# Varying a minibinder against ribosome-binding factor A

The target is ribosome-binding factor A from Spirochaetota: MSDYTHQRLEARIQETISTMIVTREIKHHGLSPFVSVSQVTLSRDKAYATVWVSSFVEDNKLEQSVAALQSAAGFIQQRLGALMKTRNTPRLTFKADTSIREAQAMNDLIDSLNVKNEE

The starting minibinder has 90 residues: SNISVEELIRGIRETRELFEKYKKVIKNPKFRKRVKNLVRILKARVIDMKNLVRQIGGDTEEGKKLKEVIKEAEELIEEIEELIKEVESQ

Co-folded model of the target and the binder:
């Protein structure tokens, strides 16, 4: 029962912050409109959350966007509390999710494995 | 805001291409874990696109295009998850 509550809260945080980004509630010059919240990891005491951010389109702006989100973290935390109607909102740390970049880096290795199987 | 639907379509297409490469090595758990990460990111993007459709309206020209992109992304997710389930049941 508590395990589902923790995961549901992580999912609510993810969806709520994603909506703020899409609706332009976070006004910052460095924030690319193409970033997404890919995962939220909430601490056991629910005092801290790590918000993982990914980008499909403009990967070269990913770190810039993470920095923009981090600079707005106080505003996002306050807005999160209002939108979720909770008194105890976590402190937010934004980090780059480089999974797409890492997956693309394996293309040469995968291609080399396929060449061996061509015959 | 004027989000380019064409750029979103390109991003989904690039993810499909990446998946097609990984299909060939999907039995290797290391590569399969990377595919699971891609699925997580695709799902997050579908959430974002659905929120955008609500904001701009599903009957607008851009809203209709976004709905098509969402459908394509959801189909890709289903294809990937079915493959993972199949491999992990062996």
């Amino acid at each position: 029962m508590s395990d589902y509550t923790h995961q549901r809260l992580e999912a609510r945080i993810q969806e709520t912050i994603s909506t703020m980004i899409v609706t332009r509630e976070i006004k910052h010059h460095g924030l690319s409109p193409f970033v997404s919240v890919s995962q939220v990891t909430l601490s056991r005491d629910k005092a801290y959350a790590t918000v993982w951010v990914s980008s499909f389109v403009e990967d070269n702006k990913l770190e810039q966007s993470v920095a923009a989100l981090q600079s707005a973290a106080g505003f996002i935390q306050q807005r999160l509390g209002a939108l979720m109607k909770t008194r105890n909102t976590p402190r937010l740390t934004f980090k780059a999710d480089t999974s797409i970049r890492e997956a693309q880096a394996m293309n040469d290795l995968i291609d080399s494995l396929n060449v061996k199987n061509e015959e | 805001s004027n989000i380019s639907v064409e750029e979103l379509i390109r991003g989904i297409r690039e993810t499909r291409e990446l998946f097609e490469k990984y299909k060939k090595v999907i039995k290797n758990p290391k590569f399969r874990k990377r595919v699971k990460n891609l699925v997580r990111i695709l799902k997050a993007r579908v959430i974002d696109m659905k929120n955008l459709v609500r904001q701009i309206g599903g009957d607008t020209e851009e809203g209709k295009k976004l709905k098509e992109v969402i459908k394509e992304a959801e189909e890709l997710i289903e294809e990937i998850e079915e493959l993972i389930k199949e491999v992990e049941s062996q």

The site runs across a target strand region and the helices beside it. Binder helices 1 and 2 flank the target helix carrying I100, A103, M106 and I110, with salt bridges to target E102 and D111. Helix 2 continues past the target's F56 loop to a more polar patch around S18, T19 and S36.

All structures and binding effects here are predicted, not measured. Each variant is built on the best design so far, the incumbent, and compared with it.

## D48A

The model suggests that D48A leaves affinity for the target lower than before. The aspartate, on helix 2, hydrogen-bonds to target S18 and S36, whereas alanine only grazes target V22. The pose shifts, bringing binder L8 against target F56, so the carboxylate probably helps hold the binder in register. The starting design stays.

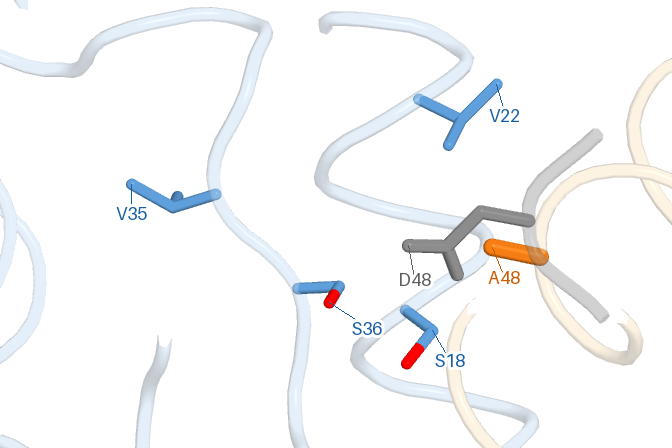
D48A, with the old side chain in gray, the new one in orange, and target S18, V22, V35 and S36 in blue. Throughout, dashed lines are the polar contacts of just the one model drawn; the description keeps to bonds found in a majority of the models.

## T15L

In the T15L mutant, predicted binding is greatly enhanced. Threonine on helix 1 hardly reaches target F56, while leucine packs against both F56 and I100. A longer, wholly nonpolar side chain presumably covers this greasy surface better than a short one bearing a hydroxyl. T15L is carried forward.

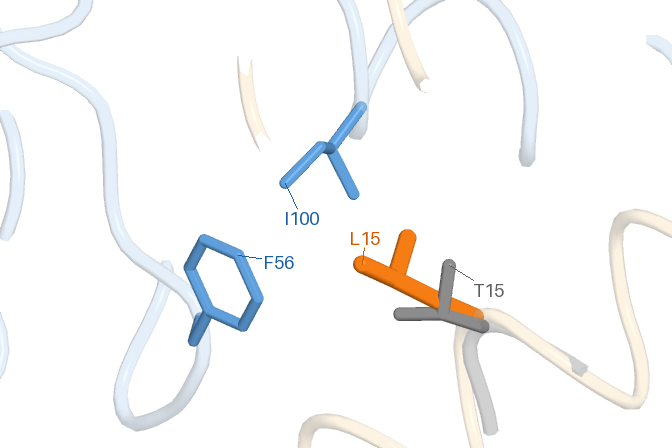
T15L beside target F56 and I100.

## L18R

For L18R, the computed call is much weaker binding than the incumbent's. Leucine on helix 1 rests on target A103 and Q104; arginine lies along Q104 and N107, and outlying contacts with target N114 and T23 disappear. A long, charged side chain seems ill suited to this close meeting of helices. Leucine stays.

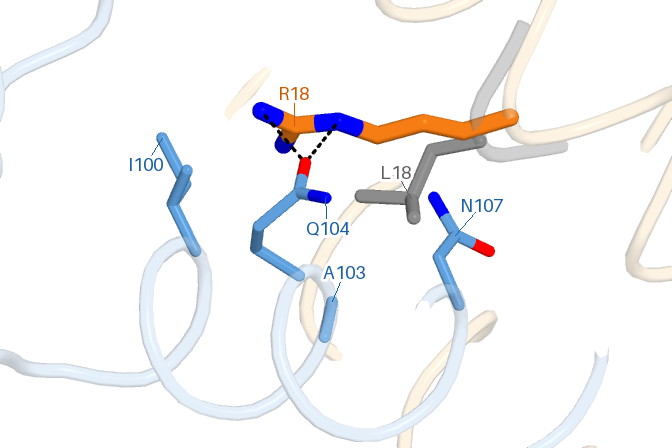
L18R with target I100, A103, Q104 and N107.

## L38K

In terms of predicted binding, L38K is a large step backward. The leucine, on helix 2, sits against target I100 and A103. The variant cannot be placed on the target reliably, so its contacts are unknown, though burying a charge on that nonpolar surface would plausibly be costly. The mutation is dropped.

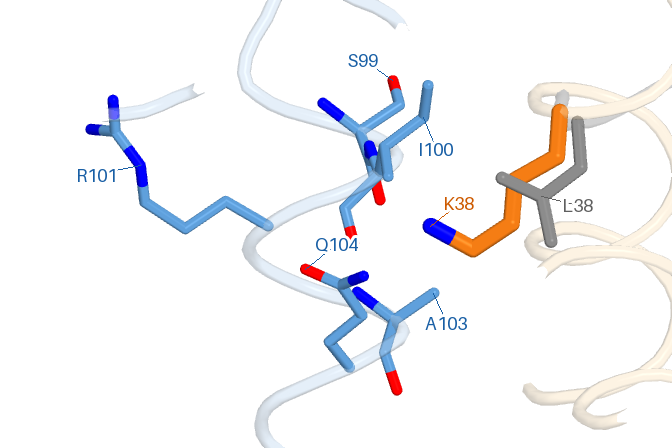
L38K laid onto the earlier design's pose, with target S99, I100, R101, A103 and Q104.

## I12M

I12M is likely a wash. Isoleucine on helix 1 touches target F56, and methionine finds no consistent partner. That contact appears dispensable, perhaps because binder L15 and other side chains also cover the ring. The incumbent keeps I12.

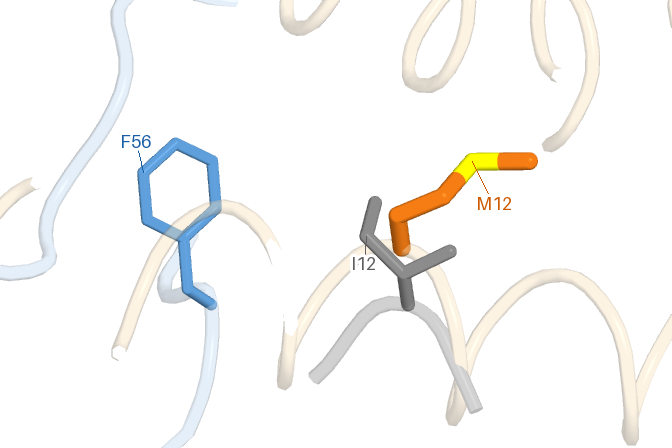
I12M near target F56.

## Y22F

Taken alone, Y22F is predicted to bind far less tightly than the incumbent. Both rings pack from helix 1 onto target A103 and I110, but only tyrosine can hydrogen-bond to the A103 backbone. Nearby, binder L18 trades target A103 for N107, and binder K24 and V25 lose their packing. Since only a hydroxyl is removed, its bond probably anchors this stretch of helix. Tyrosine is retained.

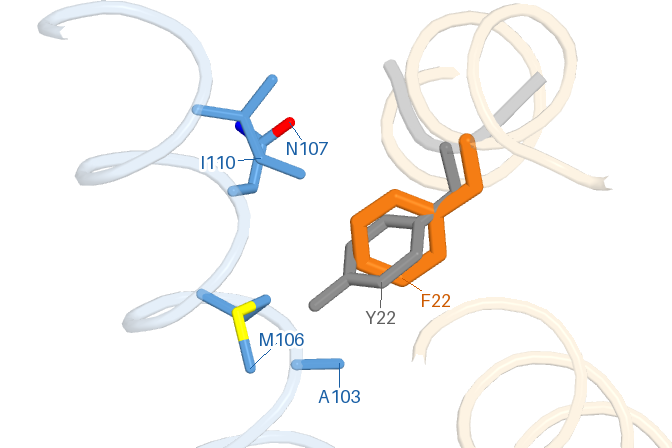
Y22F with target A103, M106, N107 and I110.

## S4Q and R45M

The model suggests that S4Q with R45M leaves affinity higher than before. On helix 1, serine skims target F34, and glutamine also brushes target V22, R24 and P33. On helix 2, arginine's packing against target F56 gives way to methionine's light touch on target S36.

Elsewhere, binder E7 gains packing on target V57, binder R40 meets target S38, and binder N51 hydrogen-bonds to target S18, although binder I41 leaves target F56. The benefit may lie in this general resettling, and neither mutation can be credited alone. Both are carried forward.

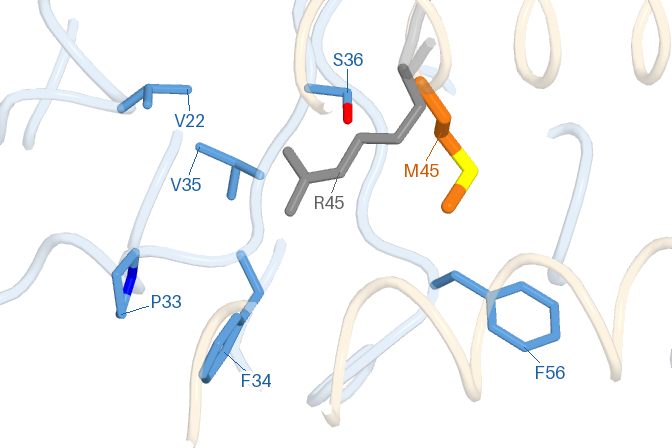
R45M with target V22, P33, F34, V35, S36 and F56.

## R34H and R40A

In the double mutant R34H and R40A, predicted binding is diminished. Binder R34 forms a salt bridge with target E102 and leans on target M106; histidine, shorter and mostly neutral, merely packs against E102. Further along helix 2, R40 lies on target S38 and Q39, where alanine scarcely reaches S38. Either loss could matter, and both arginines stay.

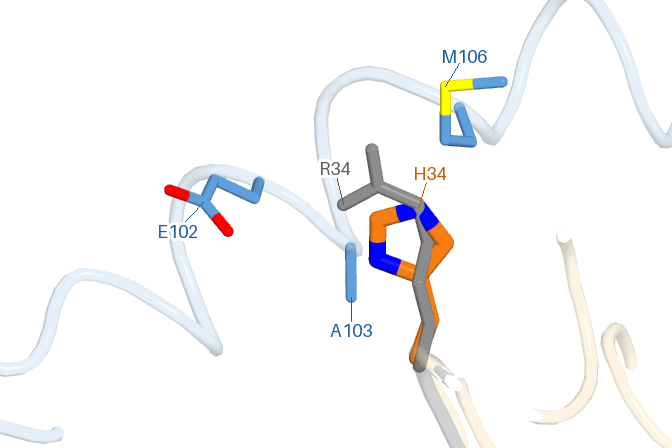
R34H with target E102, A103 and M106.

## Y22V and A44I

For Y22V with A44I, the computed call is greatly weakened binding. Valine gives up the bond to the target A103 backbone and the ring's packing, keeping only a glancing contact with target I110. On helix 2, isoleucine presses on target S38, which alanine just brushes, and contacts rearrange along helix 1. Given Y22F, losing tyrosine could suffice, but this pair does not separate the effects. Neither is kept.

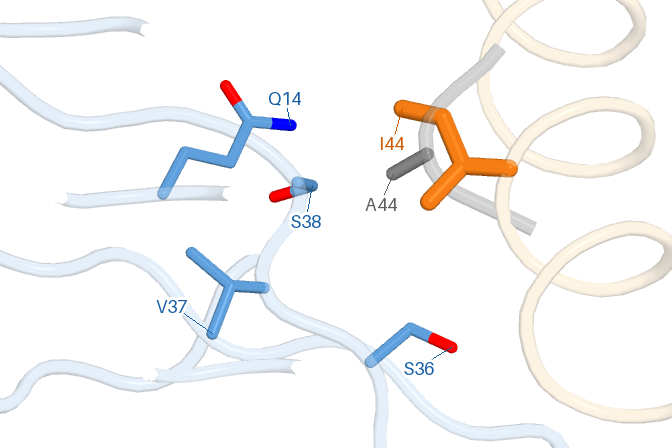
A44I with target Q14, S36, V37 and S38.

## L8Y

In terms of modelled binding, L8Y is an improvement over the incumbent. Leucine at this helix 1 position has no stable contact, while tyrosine reaches target F56, plausibly because a larger aromatic side chain can span the gap. Binder D48 also gains packing on target V22 and S36, and binder N51 bonds to the target E15 backbone. L8Y joins the incumbent.

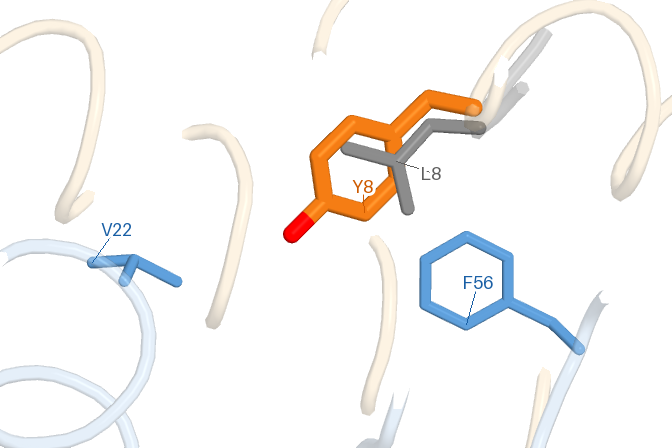
L8Y with target V22 and F56.

## K24Y

K24Y is likely a major setback. Lysine on helix 1 packs against target N114 at the edge of the site. Tyrosine makes only faint contact with target L113, and the binder adopts a different pose. A rigid ring may fit poorly where a flexible chain lies, but the local contacts hardly explain so large an effect. Lysine stays.

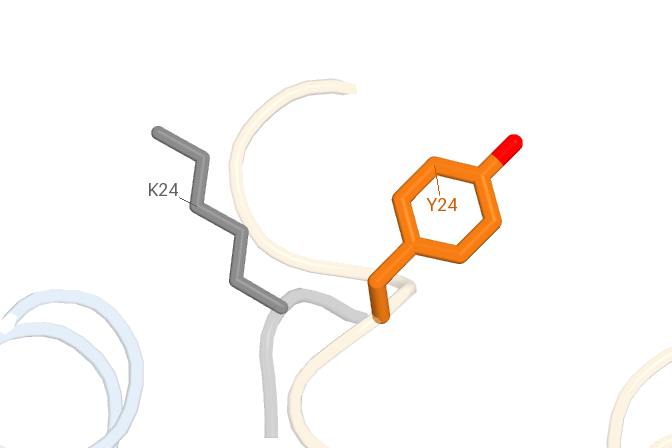
K24Y, with the old binder laid onto the new pose and no target residue close enough to draw.

## A44V

On its own, A44V is expected to bind much less tightly than the incumbent. Alanine lies lightly against target Q14, S36, V37 and S38. Valine packs on S38, while binder R40 exchanges its packing on target S38 and Q39 for a bond to the S38 backbone, and binder F31 loses target L113. Helix 2 probably passes too close to the strand for a branched side chain, which also fits the variant containing A44I. Alanine is retained.

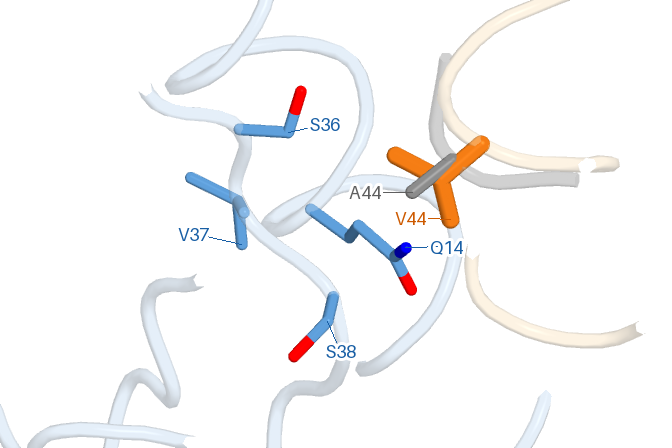
A44V with target Q14, S36, V37 and S38.

## R34E

The model suggests that R34E leaves affinity far lower than before. The salt bridge to target E102 becomes a close approach of two negative charges, and the packing on target M106 goes. Binder K21 and F31 also lose target N107 and L113, respectively. Repulsion replacing attraction is the natural reading, and R34 stays.

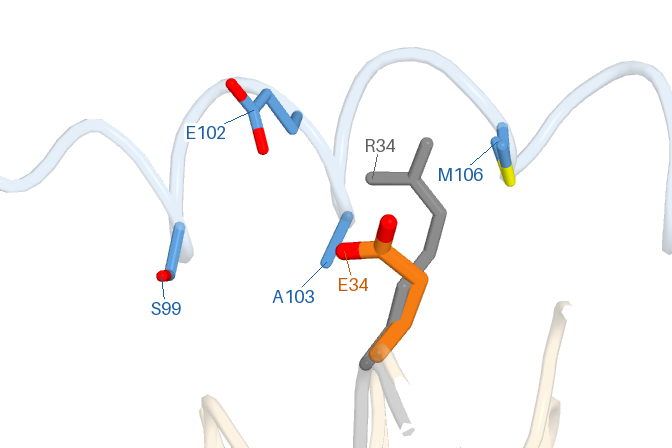
R34E with target S99, E102, A103 and M106.

## E14H

In the E14H mutant, predicted binding is preserved. Glutamate on helix 1 only skirts target F56 and Q104, whereas histidine hydrogen-bonds to Q104. A bond at the rim may earn little because it replaces bonds to water. The mutation is not carried forward.

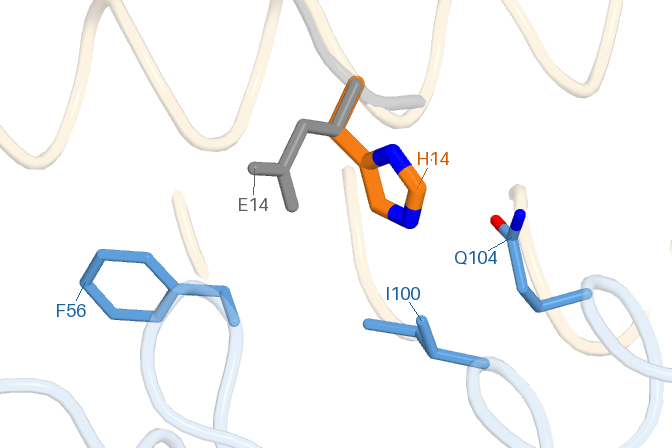
E14H with target F56, I100 and Q104.

## L18I

For L18I, the computed call is essentially unchanged binding. Isoleucine keeps the packing on target Q104 but not on A103. This suggests that moderate size and nonpolar character matter more here than that particular contact. The incumbent keeps leucine.

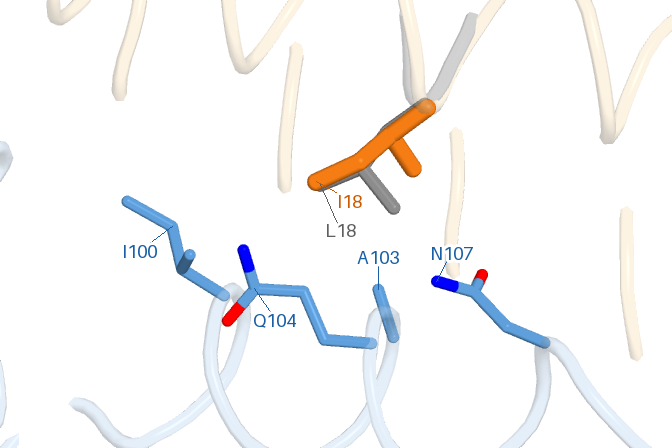
L18I with target I100, A103, Q104 and N107.

## Y22A and D48N

In predicted binding, Y22A with D48N is a long step backward. Alanine loses tyrosine's hold on target A103 and I110 and just grazes N107. Asparagine keeps aspartate's packing and its bond to target S36, but exchanges the bond to target S18 for one to the V35 backbone. New helix 2 contacts with target S99 and E102 do not compensate. The missing tyrosine is a plausible cause, though D48N's share is unresolved. Both are dropped.

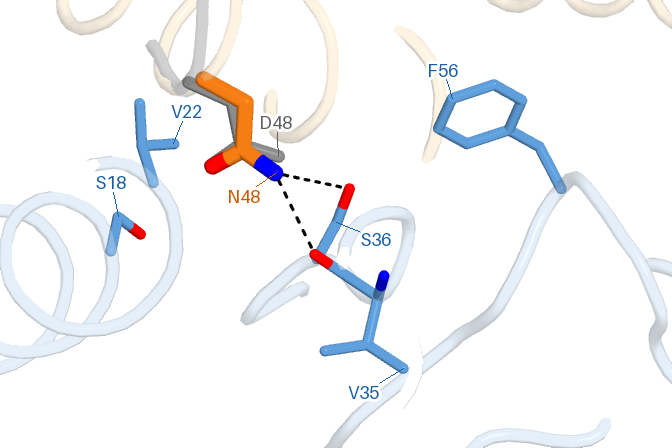
D48N with target S18, V22, V35, S36 and F56.

## I47M and D48S

I47M with D48S is likely a setback. Methionine on helix 2 packs against target Q14 and E15 much as isoleucine does. Serine falls short of aspartate's bonds to target S18 and S36, and binder N51 loses its bonds to target E15 and S18. A thinner polar network would agree with D48A, although methionine may contribute too. The incumbent stands.

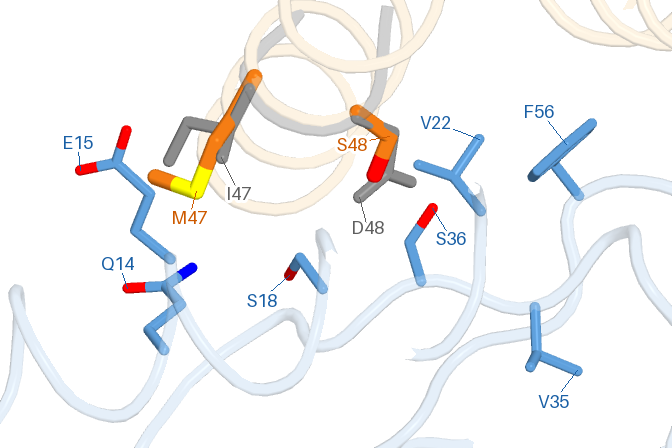
D48S and I47M with target Q14, E15, S18, V22, V35, S36 and F56.

## L18W

Taken alone, L18W is modelled as binding far less tightly. Tryptophan leaves target A103 and Q104 to pack on and hydrogen-bond with N107. Binder Y22 also gains that target residue, but binder L15 loses target I100, and binder K21 loses target N107 and I110. The bulky ring apparently makes its contacts at its neighbors' expense, and it is not kept.

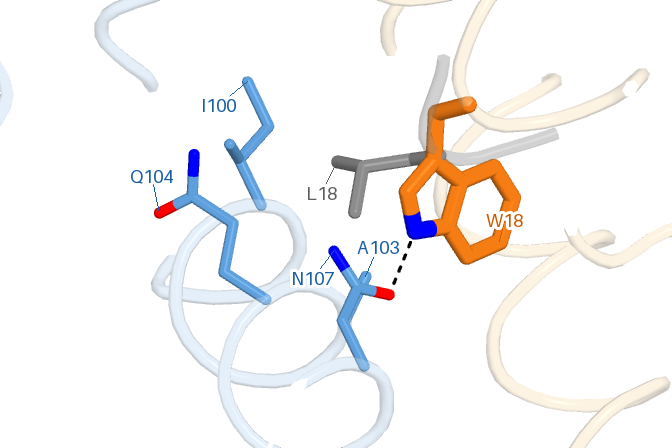
L18W with target I100, A103, Q104 and N107.

## L18D

The model suggests that L18D leaves affinity much lower than before. Packing on target A103 and Q104 vanishes, the pose changes, and aspartate is left just within reach of target R101. As with arginine, a charge seems unwelcome where leucine or isoleucine serves. L18 stays.

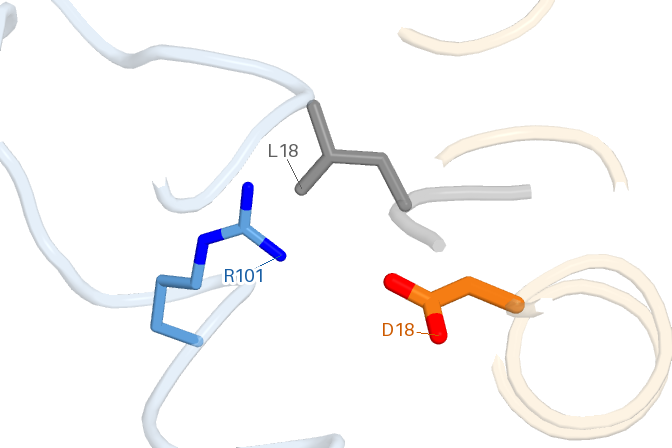
L18D near target R101, with the old binder laid onto the new pose.

## The final design and what the target wants

The best design overall carries S4Q, L8Y, T15L and R45M: SNIQVEEYIRGIRELRELFEKYKKVIKNPKFRKRVKNLVRILKAMVIDMKNLVRQIGGDTEEGKKLKEVIKEAEELIEEIEELIKEVESQ

It is predicted to bind far better than the start, with a confidently modelled interface. In this complex, binder Y8 and M45 pack on target F56, binder L15 rests on target I100, and binder Q4 hydrogen-bonds to the target V22 backbone.

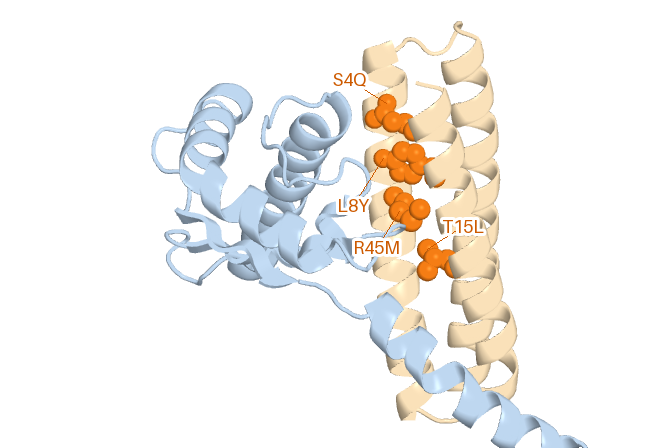
The final complex, with the target in pale blue, the binder in pale orange, and side chains that differ from the start as orange spheres.

The predictions favor nonpolar cover over target F56, I100 and A103: tyrosine at binder position 8, leucine at 15 and 38, and leucine or isoleucine at 18. Binder Q4 and M45 are supported only as a pair.

They also favor three polar anchors: binder Y22 with its hydroxyl on the target A103 backbone, binder R34 opposite target E102, and binder D48 bridging target S18 and S36. Binder position 44 fares best as a small alanine, and 24 as lysine rather than tyrosine, while 12 and 14 tolerate the changes tried.

In the binder, the predictions argue against charge or great bulk at 18, lysine at 38, an acid at 34, branching at 44, a shortened side chain at 48, and any loss of the tyrosine hydroxyl at 22.